# Reshaping an Antibody Interface on a Helix-Turn-Helix Regulator

The target is a helix-turn-helix transcriptional regulator from Bacteroidota, and the binder is an antibody Fv.

Target sequence: MNDKAYTKWEEMSDKSLLDTIGDFIQSHRLTQNKTQNQVAKDAGISRSTLSLLERGEKVRIDSLIQVLRVLHLLYIMDVFKIQQEISPIEYAKIKKKQRKQASHPKSKNNKKTDVEW

Starting design, heavy and light chains: VH: DVQLQESGPSLVKPSQTLSLTCSVTGDPKSLHYWSWIRKFPGNRLEYMGYVRRSGWTYYNPSLKSRISITRDTSKNQYYLDLNSVTTEDTATYYCANLDDGYWGQGTLVTVSA VL: DIVLTQSPATLSVTPGNSVSLSCRASQSIDDDLHWYQQKSHESPRLLIKYASELESGIPSRFRGRGRGTRFRLSINSVETEDFGMYFCQQDALGVATFGGGTKLEIK

Backbone model:
């Protein structure tokens, strides 16, 4: 195999990227010994929609998510997490809070980034 | 209109590699993988495997590691290599796209010493 | 592997009569069953996909039915061009398999 190939996603056409997603879905479905009908039923989509997805054709993004869920592949959503950046002001607040924490433990909600779309 | 045509040798000796080419012409707008199927004497059909246009392959486990299916997208050609053939591999070989029902005319390959 | 069993192996019929061919799957394949016709010295021709969907250009005298493990292909008023081999094929789990075929011959 080409173990030295580093995939340069930016050089691939949209069709080739869709083929990559389709290959991924089909490979995992077959490895799990599931038919298209089984996966489509569990995902709440038509079998024809799953067939389009596996063939690198256009489908709705929620259909992709539904199939990823059925195949236990939602871990890829980790790449969509937005990492929190600490501003100088937030850094000063953290240092101030750390001086208070030196006297007793406390819990903190680190959900500071409320990004609206 | 999609057309498929198999080409390659009609006679192969035991222990050699059988190599066939599938040439595709026409407008294959919805085609995304290409299969090889063979028909044995006595009319039994056996699915051998496929290659997707991305190069990803799937092989019938009964052919184990002696099959290879590849493609050259710039030539619209798809290839079958079957290693270490025996007389049991004598068959008519077809390339096909099973989703849309496109088949080549078939090529008879005889494996004989 | 999913085994497809076709019956009868041979079916003799006089043109004009109607026939039905059977295909049974060893496990449920829902509607992932397709029918092919193959005449002598010709490549297989797809007749019906997904058990009942007639392919473009195939005469309406061909009809497919079935779901699960039992499937039938019917030919109303057989014509002389219909004689040949008929195969069922499935690909529900990625590896396609074919039935052993039914030979339709003139009585």
């Amino acid at each position: 195999m080409n173990d030295k190939a580093y995939t340069k996603w930016e050089e691939m056409s949209d069709k080739s990227l869709l083929d990559t997603i389709g290959d991924f879905i089909q490979s995992h479905r077959l490895t799990q010994n599931k038919t298209q009908n089984q996966v489509a039923k569990d995902a709440g989509i038509s079998r024809s929609t799953l067939s389009l997805l596996e063939r690198g054709e256009k489908v709705r993004i929620d259909s992709l998510i539904q199939v990823l869920r059925v195949l236990h592949l939602l871990y890829i959503m980790d790449v969509f997490k937005i990492q929190q950046e600490i501003s100088p002001i937030e850094y000063a607040k953290i240092k101030k809070k750390q001086r208070k924490q030196a006297s007793h433990p406390k819990s903190k909600n680190n959900k500071k980034t409320d990004v609206e779309w | 209109d999609v057309q498929l045509q198999e080409s390659g040798p009609s006679l192969v000796k035991p222990s050699q590699t059988l190599s066939l080419t599938c040439s595709v012409t026409g407008d294959p707008k919805s085609l995304h993988y290409w299969s090889w199927i063979r028909k044995f004497p006595g009319n039994r059909l056996e699915y051998m495997g496929y290659v997707r246009r991305s190069g990803w392959t799937y092989y019938n486990p009964s052919l184990k590691s002696r099959i290879s299916i590849t493609r050259d997208t710039s030539k619209n050609q798809y290839y079958l290599d079957l290693n270490s053939v025996t007389t049991e591999d004598t068959a008519t070989y077809y390339c096909a796209n099973l989703d849309d029902g496109y088949w080549g005319q078939g090529t008879l390959v005889t494996v004989s010493a | 592997d999913i085994v497809l069993t076709q019956s009868p192996a041979t079916l003799s019929v006089t043109p004009g009569n109607s026939v039905s061919l059977s295909c049974r799957a060893s496990q449920s394949i829902d509607d992932d069953l397709h029918w092919y016709q193959q005449k002598s010295h010709e490549s297989p021709r797809l007749l019906i996909k997904y058990a009942s969907e007639l392919e473009s250009g195939i005469p309406s005298r061909f009809r497919g039915r079935g779901r699960g493990t039992r499937f039938r292909l019917s030919i109303n008023s057989v014509e002389t061009e219909d004689f040949g081999m008929y195969f069922c094929q499935q690909d529900a789990l990625g590896v396609a398999t074919f039935g052993g075929g039914t030979k339709l011959e003139i009585k």

Every structure and every effect on binding described here was computed, taken from a structure prediction model's scoring of the interface, and none was measured. Binder residues carry the prefix H: or L: and are numbered sequentially along each chain. "The template" is the best design so far, at first the starting design.

## CDR-H3 and the light-chain loops

The first candidate carried H:D99→E/L:D32→T/L:A92→V, and the predicted direction of binding to the target was upward. H:D99, in CDR-H3, had formed a salt bridge with target R55; H:E99 kept the negative charge but made only slight contact. In CDR-L1, L:D32 had hydrogen-bonded to target N37 and paired with target R47, whereas L:T32 only grazed N37. In CDR-L3, both L:A92 and L:V92 rested against target T35. The listed contacts thinned rather than grew, so they do not explain the gain. All three changes entered the template.

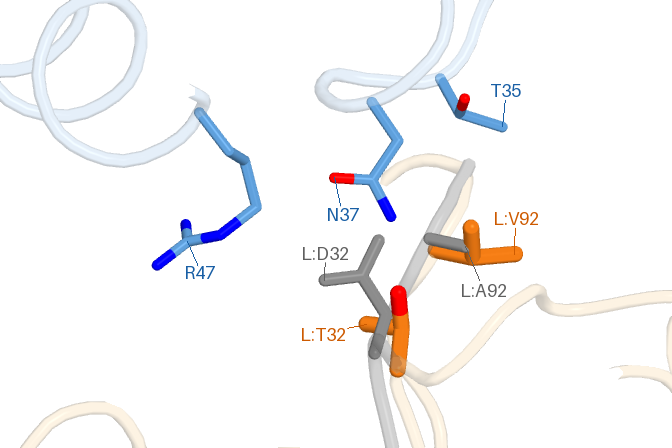
Close-up of L:A92→V and L:D32→T near target T35, N37 and R47, with old side chains in gray, new ones in orange and target residues in blue. Here and below, any dashes link polar atoms that lie close in one sampled model; the text counts only contacts that most of the models share.

## CDR-H1 and CDR-H2 against the target helices

Were the binder to take on H:K29→E/H:S54→T/H:W56→L/L:E55→M, the predicted result would be an improvement in binding. In CDR-H2, H:S54 had hydrogen-bonded to target D23; H:T54 kept that bond and also lay against target D19 and D23. H:L56 held the contact with D23 that H:W56 had made. H:29, in CDR-H1, stayed at the edge of target K15, and L:55, in CDR-L2, had no lasting contact before or after. Threonine's extra methyl group probably helped by adding surface without giving up the hydroxyl, though the four changes were not separated. All four were carried forward.

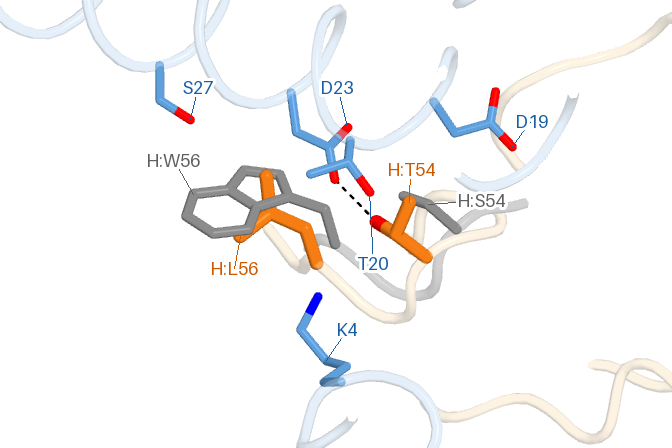
Close-up of H:S54→T and H:W56→L near target D19, D23 and S27.

Binding to the target under H:R52→K/H:G55→L/H:L56→D/L:V92→Y was predicted to be severely impaired. In the template, H:R52 formed a salt bridge with target D23 and hydrogen bonds to target Q26 and the backbone of E54. H:L56 lay against D23, L:V92 against T35, and H:G55 touched nothing steadily. The model could not place the new complex reliably, so no new contacts can be read. One likely contributor is H:D56, which would bring a negative charge to the acidic D23. The template was unchanged.

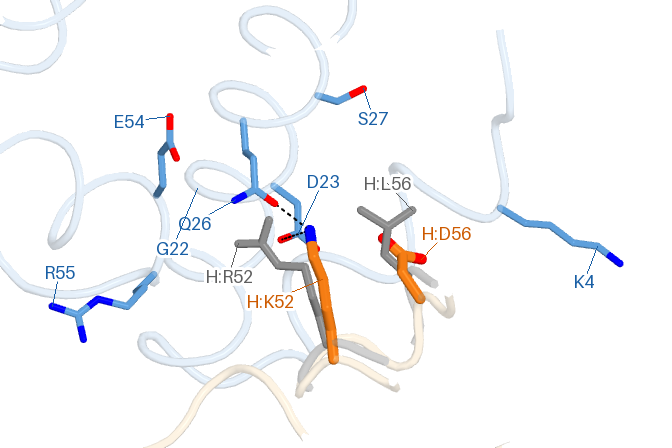
Close-up of H:R52→K and H:L56→D near target D23, Q26 and E54.

The H:E29→Y/H:R52→A/H:G55→K/L:D30→S substitution was predicted to reduce affinity for the target by a wide margin. H:R52 again had the most to lose, with its links to D23, Q26 and E54. H:E29 and L:D30 made only glancing contacts, with K15 and with T35 and N37 respectively, and H:G55 made none that lasted. The modelled complex was again too uncertain to show what replaced them. Alanine has neither charge nor a polar side-chain group, so H:A52 could not have restored the arginine's bonds. The template stood.

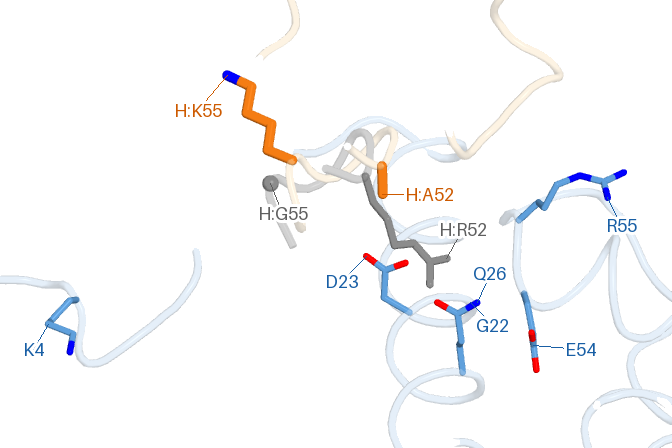
Close-up of H:R52→A and H:G55→K near target D23, Q26 and E54.

## H:R53 and L:L93, on opposite chains

With H:R53→V/H:E99→I/L:L93→I, modelled binding came out far weaker than for the template. H:R53, in CDR-H2, had formed a salt bridge with target D19 and a hydrogen bond to the backbone of R55, despite sitting close to the like-charged K15. H:E99 had rested on R55, and L:L93, in CDR-L3, on target N33 and T35. No dependable arrangement emerged for the variant. Valine cannot pair with D19, which may account for part of the loss, but the three changes came together. None was kept.

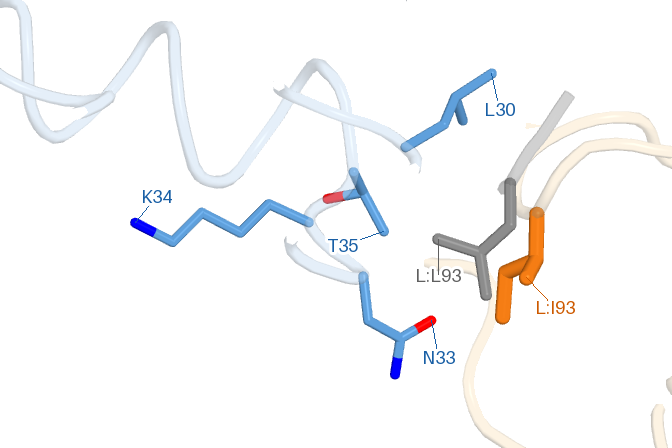
Close-up of L:L93→I near target N33, K34 and T35, with the variant laid onto the earlier design's pose.

For H:S30→Y/H:Y50→I/L:D31→E/L:L93→V, the predicted direction of binding to the target was sharply downward. H:S30 had brushed target E57 and H:Y50 had brushed Q26, while L:D31 hydrogen-bonded to N37 and L:L93 covered N33 and T35. The model gave no trustworthy view of the altered contacts. Valine is smaller than leucine and may have covered less of the N33–T35 loop, but the result cannot be assigned to any one change. The template remained as it was.

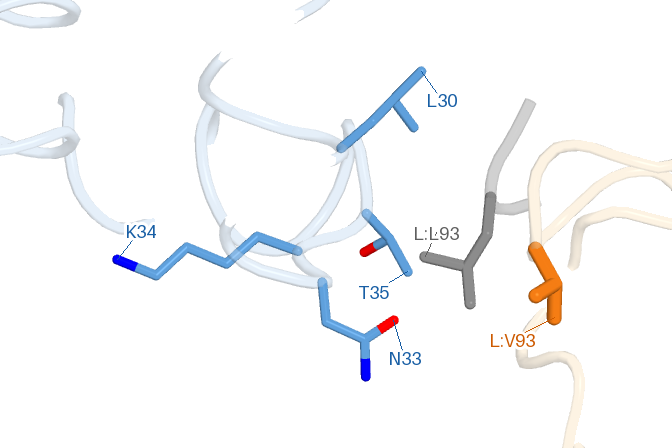
Close-up of L:L93→V near target N33, K34 and T35, with the variant laid onto the earlier design's pose.

## The heavy chain around target Q26

Were the binder to take on H:Y33→E/H:Y58→L, the predicted result would be an improvement in binding. Neither tyrosine had held a steady contact. H:E33, in CDR-H1, now lightly touched target Q26, and H:L58, in CDR-H2, lightly touched L30. Nearby, the unchanged H:Y50 gained a hydrogen bond to Q26, while H:R52 lost some of its close contact with D23. The new bond at H:Y50 may be the more important effect, since the new side chains themselves added little. Both changes joined the template.

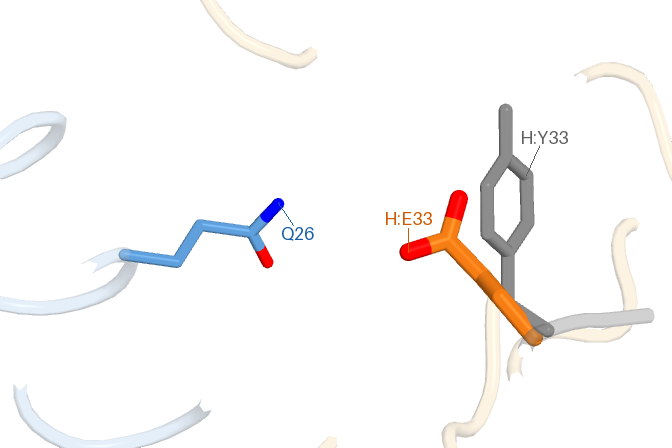
Close-up of H:Y33→E near target Q26.

Binding to the target under H:Y50→M/H:R53→Y/L:D30→T/L:Y50→S was predicted to be severely impaired. Four contacting residues changed at once: H:Y50 had bonded to Q26, H:R53 had paired with D19, L:D30 had hydrogen-bonded to N37, and L:Y50, in CDR-L2, had both bonded to and lain against R47. The predicted complex was too unsettled to compare. Tyrosine at H:53 carries no charge to offer D19, a plausible part of the loss. The template was retained.

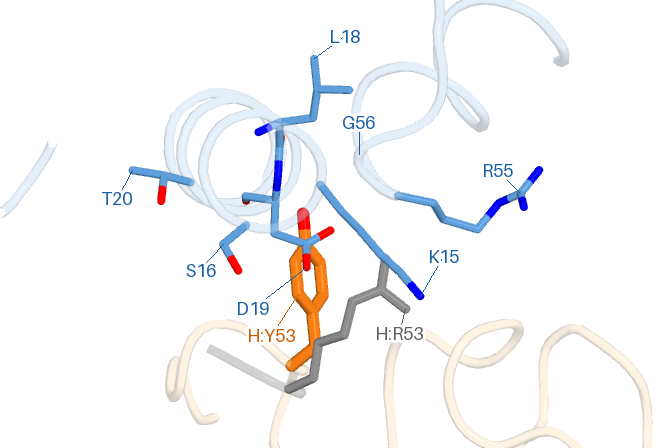
Close-up of H:R53→Y near target K15, D19 and R55, with the variant laid onto the earlier design's pose.

## Position H:56 and its neighbors

The H:W34→I/H:L56→Y/L:L33→V/L:E53→T substitution was predicted to enhance affinity for the target. H:L56 had touched only D23, whereas H:Y56 reached both D23 and S27. The other three positions had no lasting target contact before or after. Elsewhere, the unchanged H:E99 regained a salt bridge with R55. The larger tyrosine probably contributed by covering more of the target, although the other changes could also have played a part. All four were carried forward.

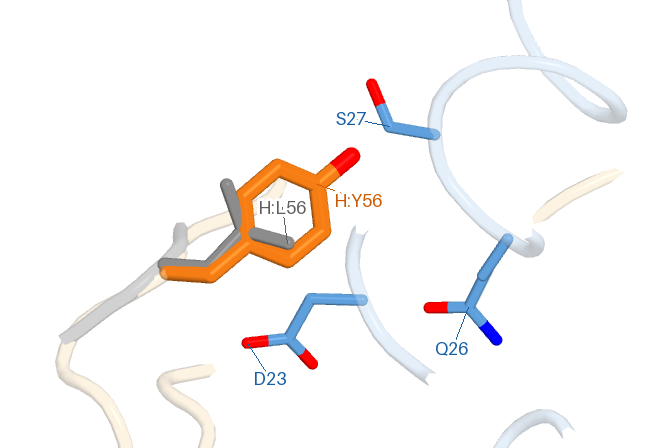
Close-up of H:L56→Y near target D23, Q26 and S27.

With H:Y50→W/H:Y56→I/L:V92→A/L:G94→A, modelled binding came out far weaker than for the template. H:W50 lost the hydrogen bond to Q26, and H:I56 kept only a faint contact with D23. L:A92 touched R29, K34 and T35 lightly, where L:V92 had sat firmly against T35; L:94 stayed at the margin of L30. The unchanged L:T32 also lost its hydrogen bond to N37, while H:R52 gained some contact with D23. Isoleucine is smaller than tyrosine, which fits the thinner coverage at H:56. The template did not change.

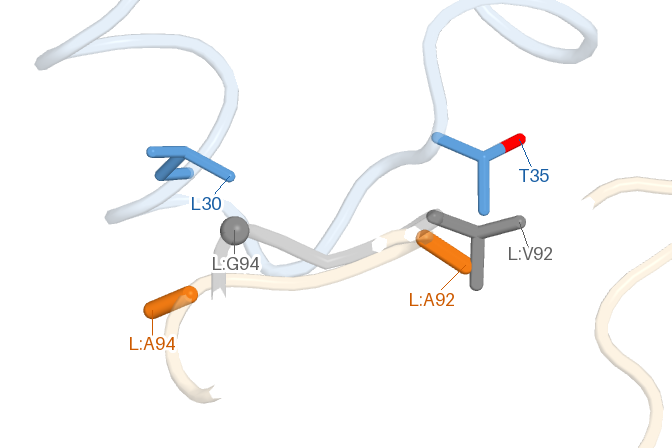
Close-up of L:V92→A and L:G94→A near target L30 and T35.

For H:Y50→M/H:Y56→M/L:D30→R/L:L93→V, the predicted direction of binding to the target was sharply downward. The template's contacts here were H:Y50 with Q26, H:Y56 with D23 and S27, L:D30 with N37, and L:L93 with N33, K34 and T35. What became of them could not be resolved. Methionine lacks tyrosine's hydroxyl, so losing the bond to Q26 is one likely cost among several. None of the four was kept.

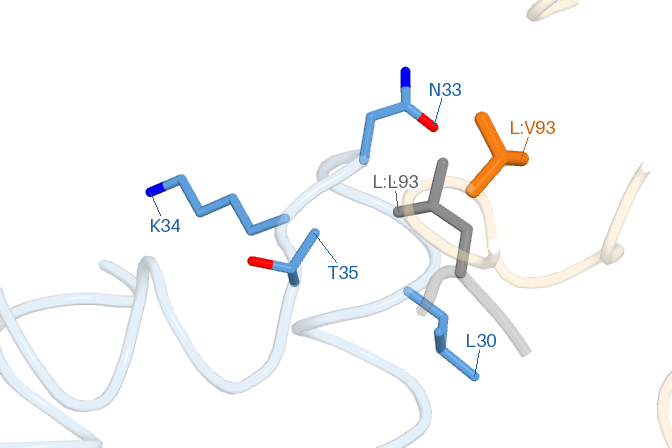
Close-up of L:L93→V near target N33, K34 and T35.

## H:R52 and the surrounding contacts

Were the binder to take on H:R52→S/L:L93→M, the predicted result would be a large loss of binding. This time the contacts could be read. H:S52 hydrogen-bonded to D23 but gave up the salt bridge there and the bonds to Q26 and the E54 backbone. L:M93 still covered N33, K34 and T35. H:H32 gained hydrogen bonds to D19 and D23, yet H:R53 and H:T54 lost some of their packing and L:T32 lost its bond to N37. The uncharged serine is the likelier cause, because the contacts at L:93 survived. The template stayed in place.

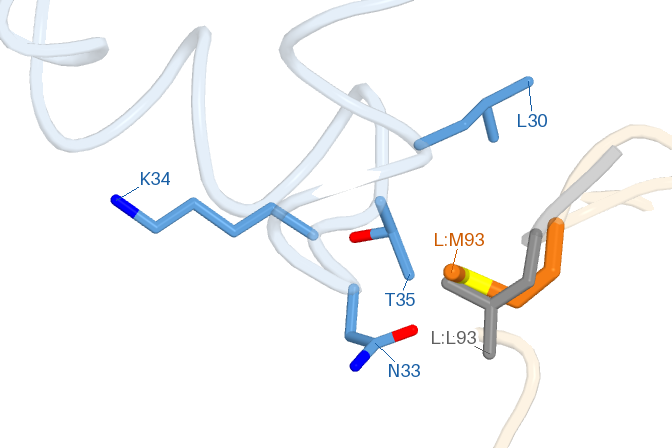
Close-up of L:L93→M near target N33, K34 and T35.

Binding to the target under H:Y56→W/L:V92→A was predicted to be preserved. H:W56 lay against D23 and S27 just as H:Y56 had, while L:A92 made only light contact with R29, K34 and T35. Tryptophan is also large and aromatic, which may be why it served equally well. With no gain, the template was kept.

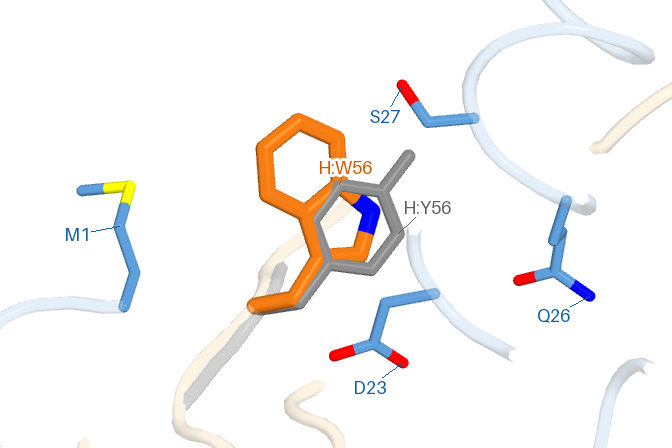
Close-up of H:Y56→W near target D23, Q26 and S27.

The H:R52→F/H:Y56→F/L:D30→T substitution was predicted to reduce affinity for the target by a wide margin. H:R52 had held D23, Q26 and the E54 backbone, H:Y56 had covered D23 and S27, and L:D30 had lain against N37. The variant's own contacts were left undefined. Phenylalanine at H:52 can supply neither the charge nor the side-chain hydrogen bonds, a probable reason for much of the loss. The template was unaffected.

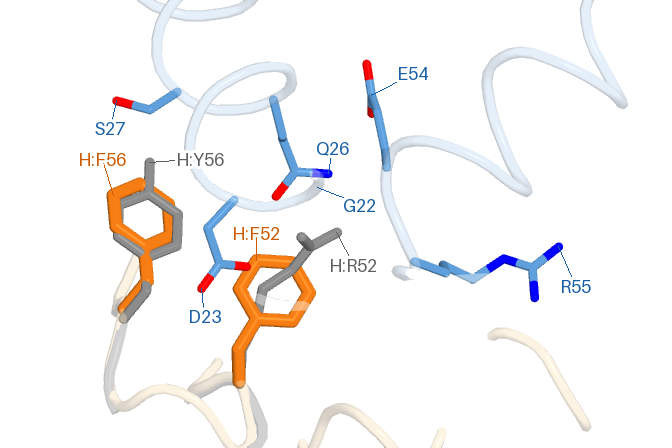
Close-up of H:R52→F and H:Y56→F near target D23, Q26 and E54, with the variant laid onto the earlier design's pose.

With H:E29→K/H:Y56→W/L:T53→E/L:V92→A, modelled binding came out about equal to the template. H:E29 had hydrogen-bonded to K15 through its backbone, and H:K29 lost that contact. H:W56 again matched tyrosine's contacts, L:A92 again touched its neighbors lightly, and L:53 remained away from the target. The lost bond at H:29 apparently mattered little here, although small effects may have cancelled. The template was not replaced.

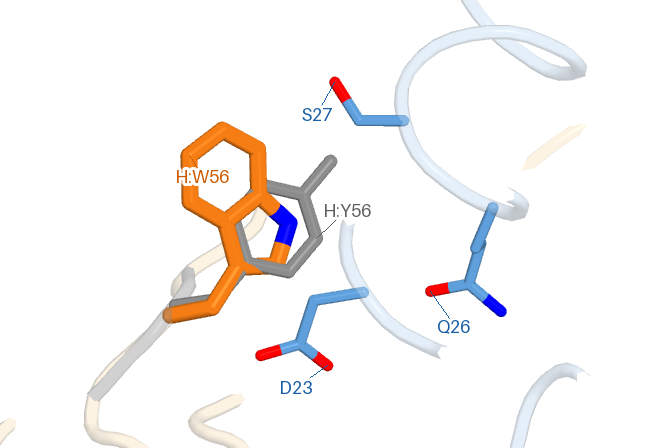
Close-up of H:Y56→W near target D23, Q26 and S27.

The best design overall was therefore the template set by the H:W34→I/H:L56→Y/L:L33→V/L:E53→T candidate. Its binding was predicted to be far stronger than the starting design's, with moderate confidence in the modelled interface.

Best design, heavy and light chains: VH: DVQLQESGPSLVKPSQTLSLTCSVTGDPESLHEISWIRKFPGNRLEYMGYVRRTGYTLYNPSLKSRISITRDTSKNQYYLDLNSVTTEDTATYYCANLEDGYWGQGTLVTVSA VL: DIVLTQSPATLSVTPGNSVSLSCRASQSIDDTVHWYQQKSHESPRLLIKYASTLMSGIPSRFRGRGRGTRFRLSINSVETEDFGMYFCQQDVLGVATFGGGTKLEIK

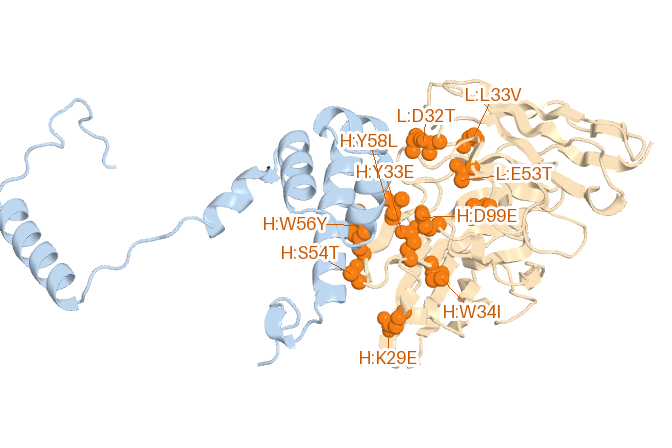
The whole complex, with the target in pale blue, the binder in pale orange and side chains that differ from the start shown as orange spheres.

## What this target wants from a binder

The predictions favor a heavy chain that meets the target's acidic helix residues with positive charge. Arginine at H:52 served D23, Q26 and E54 together, and every candidate that replaced it, with lysine, alanine, serine or phenylalanine, fell far behind. Serine gives the clearest evidence; the others came with more disruptive company. Arginine at H:53 suits D19, and neither valine nor tyrosine held up there, though always alongside other changes.

Around these, threonine at H:54 suits D23, and tyrosine at H:50 suits Q26. At H:56, a large aromatic side chain is favored: tyrosine and tryptophan scored alike, while aspartate, isoleucine and methionine appeared only in failing combinations. Phenylalanine did too, but beside the loss of H:R52, so it remains unjudged. Glutamate at H:99 offers R55 an opposite charge.

On the light chain, the predictions favor keeping leucine at L:93 over the N33–T35 loop, aspartate at L:30 beside N37 and tyrosine at L:50 against R47. Their replacements all came in mixed candidates, so this advice is cautious. L:92 seems more tolerant, since alanine in place of valine twice left predicted binding level. The main things to avoid are stripping charge from H:52 or H:53 and changing several contacting residues at once.